# Side-chain swaps in a nanobody against a papain inhibitor

The site on this Streptomycetaceae papain inhibitor posed a mixed chemical problem. Acidic side chains and exposed backbone lay beside aromatic and aliphatic groups, so a binder had to cover nonpolar surface without leaving polar atoms stripped of water and unpartnered.

Target sequence: MREFRRVRRVRFAACALVAAATGITLAAGPASADIPIGQKMTGKMTYYTDKGYGACGTPIDASSQDLVAIPAAWWTTPNPNNDPLCRGVSVEVSYNGRTIRVPVRDKCPSCDRTHIDLSQAAFAKLAPLDRGVVNGITWKFVR

Starting nanobody: DVQLQASGGGSVQAGGSLRLSCVASQNIVETYAMGWYRQVPGSQRERVALIFRSNILYAGSVEGRFTISRDNAKNSIYLQMNNLKPEDSAVYYCRAAGDGEYWGQGTQVTVSS

Folding the sequences together gives this model.
Amino acid sequence: MREFRRVRRVRFAACALVAAATGITLAAGPASADIPIGQKMTGKMTYYTDKGYGACGTPIDASSQDLVAIPAAWWTTPNPNNDPLCRGVSVEVSYNGRTIRVPVRDKCPSCDRTHIDLSQAAFAKLAPLDRGVVNGITWKFVR
Amino acid sequence: DVQLQASGGGSVQAGGSLRLSCVASQNIVETYAMGWYRQVPGSQRERVALIFRSNILYAGSVEGRFTISRDNAKNSIYLQMNNLKPEDSAVYYCRAAGDGEYWGQGTQVTVSS
């Protein structure tokens, strides 16, 4: 299990000579590249049916297998096969009182940051296929 | 809002062909679930064909005879209906689903023996 407590690279503000009453502002860069396990997001879901090799380098059949393609913005490794998203990470998706958990196996280049692209088999467990696009889902990365 | 206009219905003898067209008022045919549905009086609408991204689905009763397609430049989808049978007679509706659900006006298809 990968925990969100993995050591982040924390930049300490080394300015010891400024005694402002407002405290120390850490010069934090952008949000850590670590996968935010357990952090809920609100977005939309779509589905796809591709067969072949997914971004994680394993064979997929999105028409019949439960899996998810994750927006490109979350991928950090030039060869996606080696990305941390491919190592035991799943997504838990909730819609209309139903919740499913599906493994990350693929990358969605066209998805906005909170838009997940489910396999057809997985999407069908949450909504009818003729919806195509379903807004108002919640999802999170899990172990 | 999205507006859909379906056309191409008519009367044809059994074994004949028709091509339905549906034009969308916005550039949505690549991003929305687009489909053809049909309804006979007294029944609920039934899905005939659906196209969404690379996914195409057909009702079993029309598979091999009907072909859904889209032309992104014209914001349109089509339904090529070959080897028509009397049981294909219905009002055919174009549907788009994405941010919302939108229906076109029906177009009548009548297949006579």

All structures and binding outcomes here were predicted by computer, not measured. Residues are numbered sequentially along each chain, not by an antibody scheme. Each variant was built on and compared with the template, the best design at that point. Swaps always refer to the nanobody.

## The CDR3 edge

The first swap, Gly98→Asn, replaced a residue that only grazed target Arg131 and Val133. Predicted affinity increased, and the variant became the template. Asn98 rested against target Val133 while binder Asp99 gained contact with target Asn135, suggesting a closer fit along this edge.

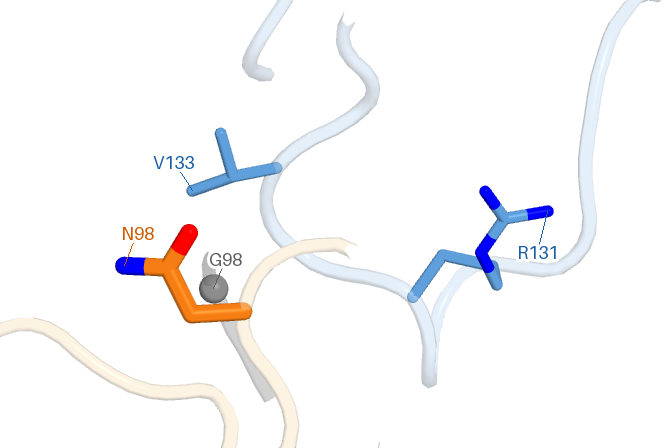
Gly98→Asn beside target Arg131 and Val133, with the old side chain in gray, the new in orange and target residues in blue. Here and below, any dashes link polar atoms that lie close in one sampled model; a bond that most other predictions lack is treated as absent in the text.

## CDR2 and CDR3 along the target's strands and loops

Phe52→Tyr + Asn55→Gly + Asp99→Glu altered both binder loops. On the target, Phe52 had covered Thr46, Tyr47, Gly132 and Val133; Asn55 had touched Tyr47 and Thr49 and hydrogen-bonded to Gln120; Asp99 had met Asn135 and made a backbone hydrogen bond with Val133. The variant scored far below the template. It could not be placed reliably, leaving the cause open.

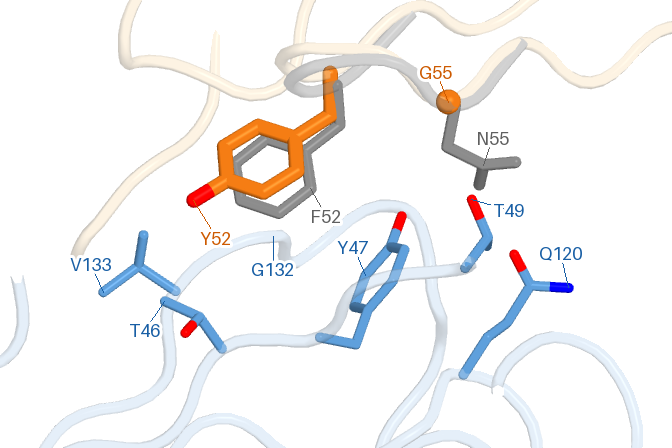
Phe52→Tyr + Asn55→Gly overlaid on the template's pose, with target Thr46, Tyr47, Thr49, Gln120, Gly132 and Val133.

Phe52→Tyr alone added a hydroxyl to the ring lying on target Tyr47 and Gly132. This was predicted to be very harmful, and no dependable pose emerged. The hydroxyl may have been hard to accommodate in this template, which could also account for the preceding result.

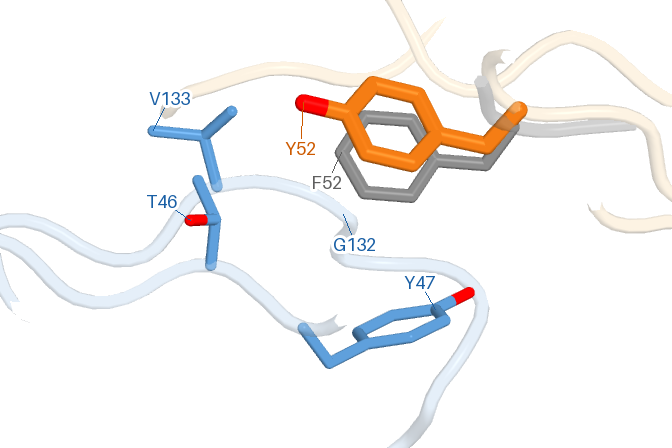
Phe52→Tyr overlaid on the template's pose, with target Thr46, Tyr47, Gly132 and Val133.

Phe52→Tyr + Ser54→Lys + Gly100→Lys joined the same ring swap to two lysines. Ser54 had brushed target Thr49, and Gly100 had no lasting contact. This variant scored above the template and replaced it. Tyr52 lay against target Tyr47 and hydrogen-bonded to the Gly132 backbone, while Lys54 formed a salt bridge with target Asp50. Lys100 found no steady partner, and binder Arg53 lost its hydrogen bond to target Thr46. The new bridge may have secured a pose that suited tyrosine, although neither lysine was added alone.

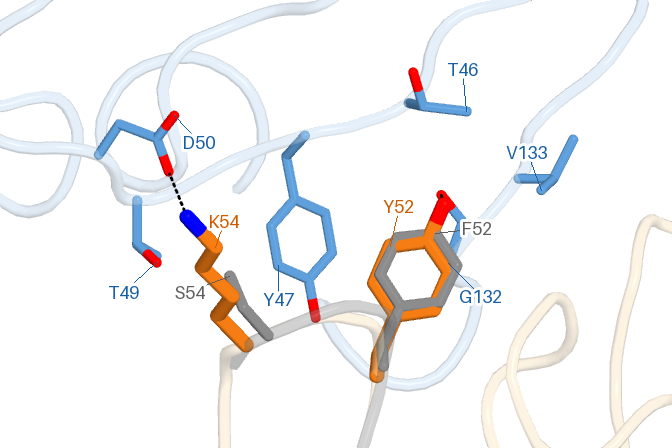
Phe52→Tyr + Ser54→Lys with target Thr46, Tyr47, Thr49, Asp50, Gly132 and Val133.

Asp99→Glu lengthened a side chain that touched and hydrogen-bonded to target Asn135. Predicted affinity decreased. Glu99 kept both interactions and binder Arg95 gained packing against target Asp130, so the contacts did not explain the decline.

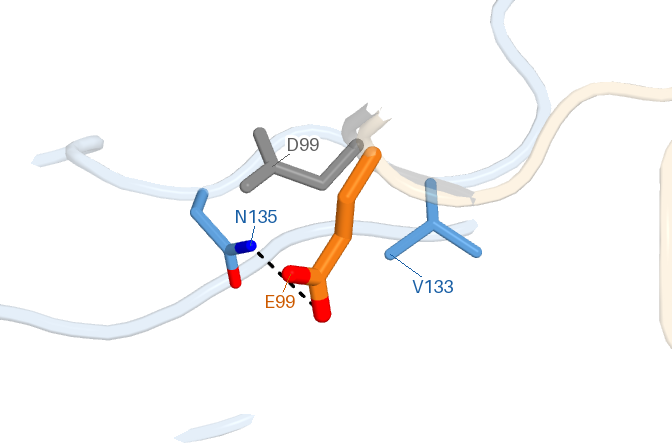
Asp99→Glu with target Val133 and Asn135.

## Around target Leu129, Asp130 and Gly132

Ala33→Val enlarged a CDR1 residue that lightly touched target Asp130, Arg131 and Gly132. The result was expected to be a much weaker binder. Valine pressed against Asp130 and Gly132, but binder Arg47 lost its salt bridge to target Asp130, and binder Leu50 lost contact with target Leu129. The added bulk probably displaced these neighboring interactions.

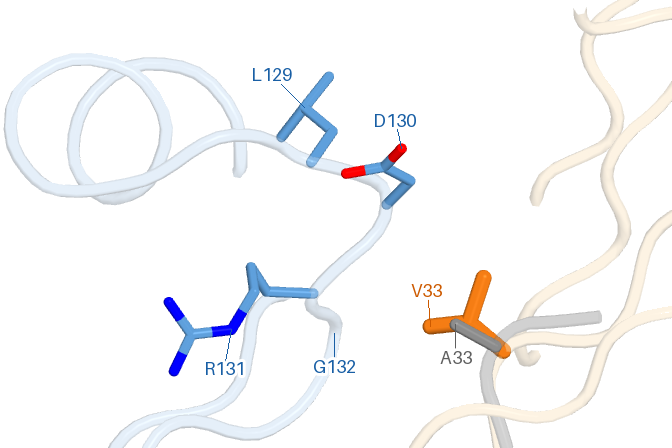
Ala33→Val with target Leu129, Asp130, Arg131 and Gly132.

Next came Leu50→Asn + Arg53→Gln + Ala97→Ser. Leu50 had rested on target Leu129 and Asp130, and Ala97 had skimmed target Asp130 and Arg131. Arg53 had engaged the target through a salt bridge to Asp117, packing against Tyr48 and a hydrogen bond to the Tyr47 backbone. Predicted affinity fell sharply, with no reliable pose. Losing both nonpolar packing and a charge pair was a plausible cause, but the swaps were not separated.

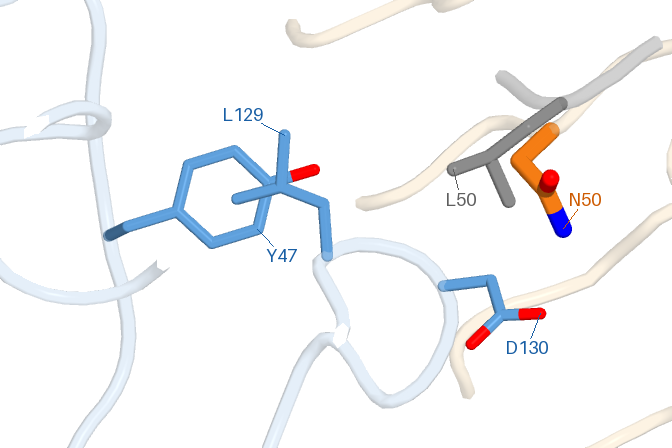
Leu50→Asn with target Tyr47, Leu129 and Asp130.

Tyr52→Ser removed the ring that lay on target Tyr47 and bonded to the Gly132 backbone. The variant scored far below the template, and its placement was uncertain. Serine retained a hydroxyl but presumably lacked the reach and surface of tyrosine.

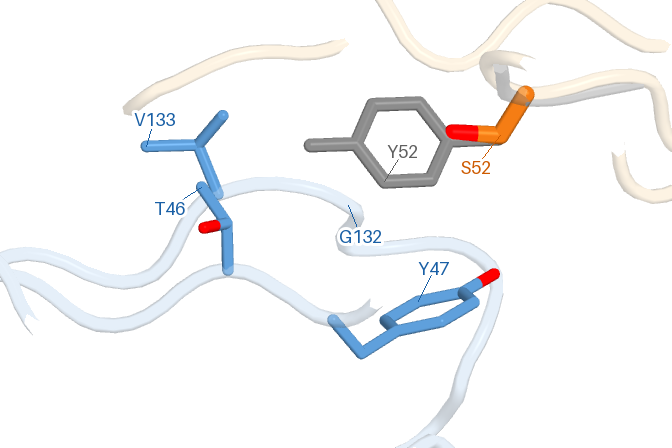
Tyr52→Ser overlaid on the template's pose, with target Thr46, Tyr47, Gly132 and Val133.

Leu57→Ala trimmed a side chain that leaned on target Leu129. The swap was predicted to be very harmful. Alanine made no steady contact, and the bridge from binder Arg47 to target Asp130 also disappeared, suggesting that the paired leucines had steadied the nearby charges.

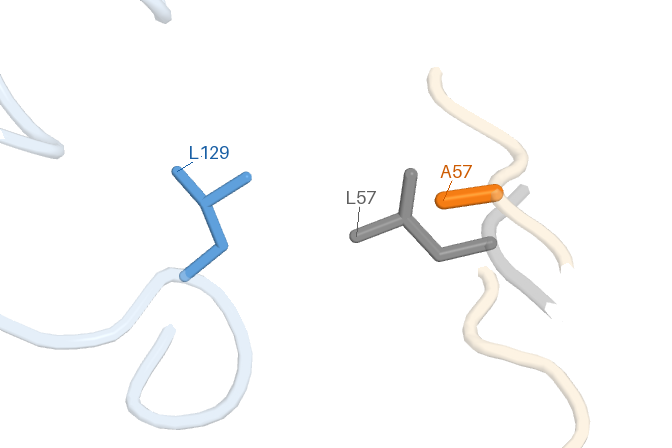
Leu57→Ala with target Leu129.

## The CDR2 turn

Lys54→Ile replaced the salt-bridge partner of target Asp50. A much weaker binder was expected, and no pose could be trusted. The likely reason was that a nonpolar side chain could not complement the carboxylate.

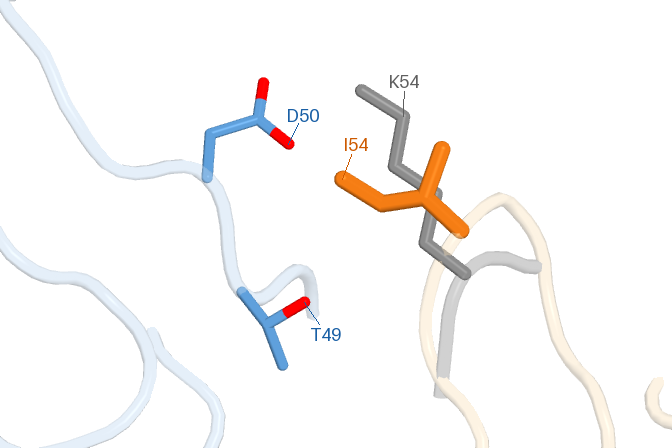
Lys54→Ile with target Thr49 and Asp50.

Asn55→Gly, now alone, removed the side chain that touched target Tyr47 and Thr49 and hydrogen-bonded to Gln120. Predicted affinity increased greatly, and this variant became the template. Gly55 only brushed target Thr49; binder Arg95 gained packing against target Asp130, while binder Asp99 lost its packing against target Asn135. These contacts hardly explained so large a gain. Glycine may have eased the turn, since it permits backbone angles that strain most residues.

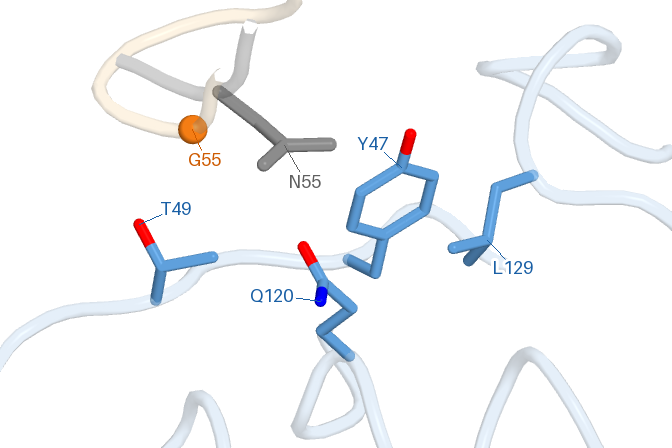
Asn55→Gly with target Tyr47, Thr49, Gln120 and Leu129.

Arg53→Lys + Gly55→Asn + Arg95→Lys restored asparagine beside target Thr49 and exchanged two arginines. Arg53 had held target Tyr47, Tyr48 and Asp117, and Arg95 had lain against target Asp130 and bonded to its backbone. The combination scored far below the template. Lys53 kept the polar links but lost target Tyr48, Asn55 regained target Gln120, and Lys95 switched to a salt bridge with Asp130. Binder Asp99 also gained contacts with target Val133 and Asn135. Giving up glycine probably contributed, so the cost of the lysines remained unknown.

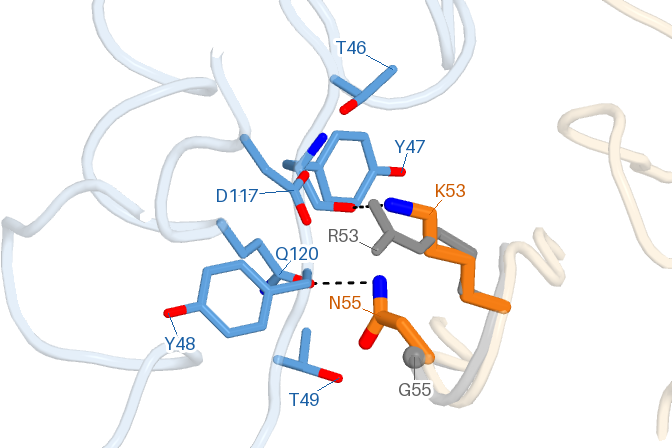
Arg53→Lys + Gly55→Asn with target Thr46, Tyr47, Tyr48, Thr49, Asp117 and Gln120.

## The CDR2 face, from target Asp50 to Leu129

In Tyr52→Phe + Ile56→Thr + Lys100→Glu, only the tyrosine had steady partners, target Tyr47 and Gly132. Together the swaps were predicted to be very harmful, and the pose was unresolved. Loss of the hydroxyl's bond or reversal of charge near an acidic site could have been responsible, as could an indirect effect of Thr56.

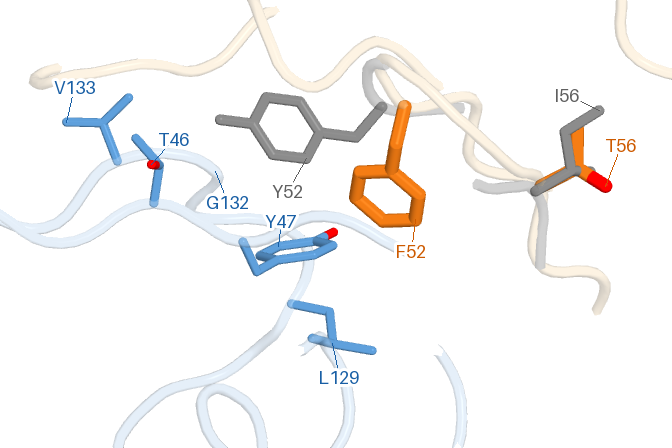
Tyr52→Phe + Ile56→Thr overlaid on the template's pose, with target Thr46, Tyr47, Leu129, Gly132 and Val133.

Lys54→Thr put a small polar residue in place of the lysine paired with target Asp50. Predicted affinity dropped steeply, without a credible pose. Alongside the isoleucine result, this suggested that charge and reach mattered here, although both replacements were also β-branched and might have strained the turn.

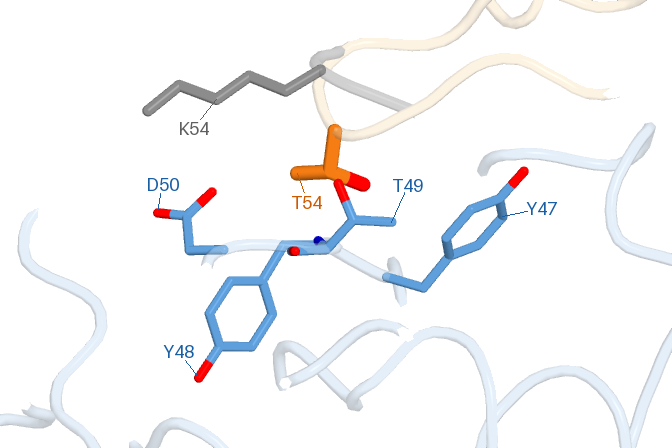
Lys54→Thr overlaid on the template's pose, with target Tyr47, Tyr48, Thr49 and Asp50.

Tyr52→His + Arg53→Lys + Gly55→Asn changed the ring on target Tyr47 and Gly132, the partner of target Asp117 and the glycine near target Thr49. The variant was expected to bind far more weakly and could not be positioned with confidence. Asn55 was again a likely liability, which obscured the effects of the other swaps.

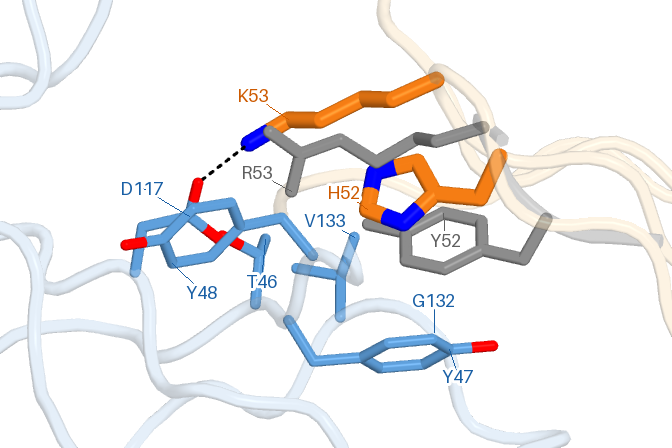
Tyr52→His + Arg53→Lys with target Thr46, Tyr47, Tyr48, Asp117, Gly132 and Val133.

Tyr52→Arg substituted a flexible cation for the ring against target Tyr47 and Gly132. It scored far below the template, with no convincing pose. Arginine could donate hydrogen bonds but probably could not reproduce the ring's fit.

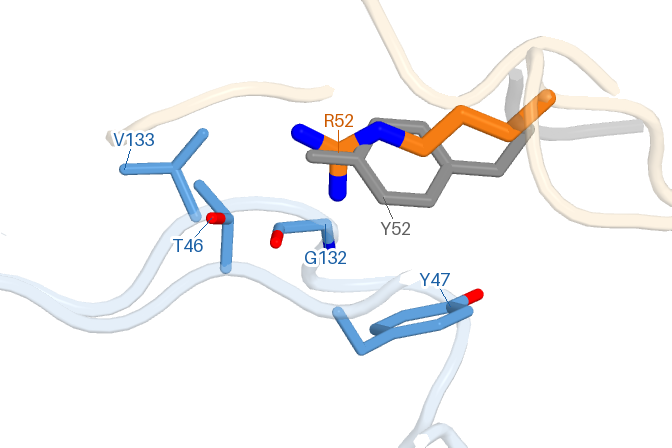
Tyr52→Arg overlaid on the template's pose, with target Thr46, Tyr47, Gly132 and Val133.

Leu57→Phe enlarged a partner of target Leu129. Predicted affinity decreased greatly. The pose shifted and Phe57 held no steady contact. Taken with the alanine result, this implied that size and shape mattered as well as hydrophobicity.

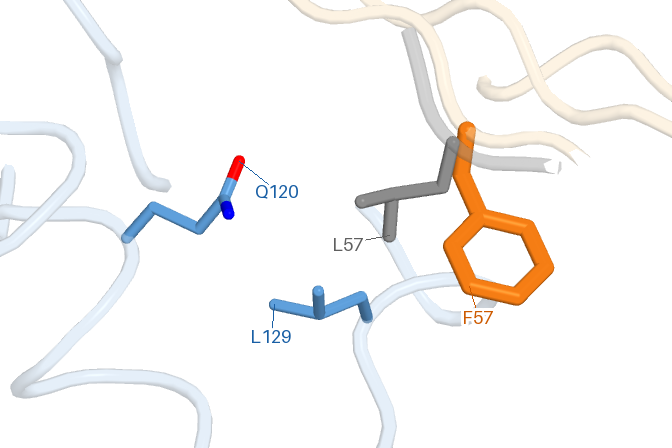
Leu57→Phe with target Gln120 and Leu129.

## The whole interface

The best design carried Phe52→Tyr + Ser54→Lys + Asn55→Gly + Gly98→Asn + Gly100→Lys. Its interface was modelled with confidence, and it was expected to be a much stronger binder than the starting nanobody.

Final sequence: DVQLQASGGGSVQAGGSLRLSCVASQNIVETYAMGWYRQVPGSQRERVALIYRKGILYAGSVEGRFTISRDNAKNSIYLQMNNLKPEDSAVYYCRAANDKEYWGQGTQVTVSS

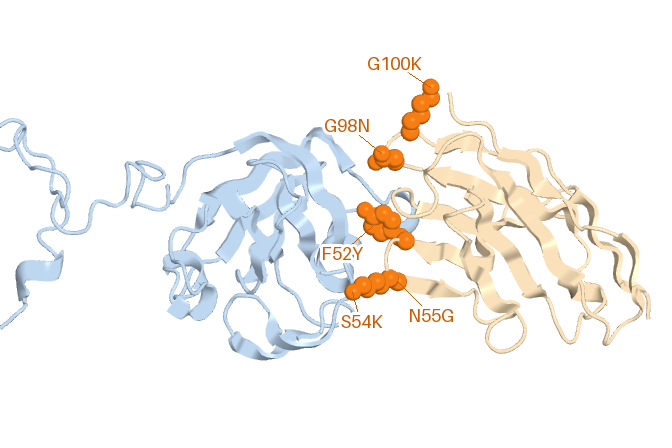
The final complex, with the target in pale blue, the binder in pale orange and side chains that differ from the start as orange spheres.

The predictions favored an interface carried largely by CDR2. Long cations at binder positions 53 and 54 met target Asp117 and Asp50, and leucines at 50 and 57 covered target Leu129. Tyrosine at 52 spanned target Tyr47 and Gly132, but was favored only alongside Lys54 and Lys100. In that setting, glycine at 55 outperformed asparagine despite touching less. Binder Tyr37, Arg47 and Arg95 supplied polar partners for target Asp130, while binder Asn98 and Asp99 met target Val133 and Asn135.

The predictions argued against extra bulk at binder position 33, serine or arginine at 52, isoleucine or threonine at 54, alanine or phenylalanine at 57, and a longer acid at 99.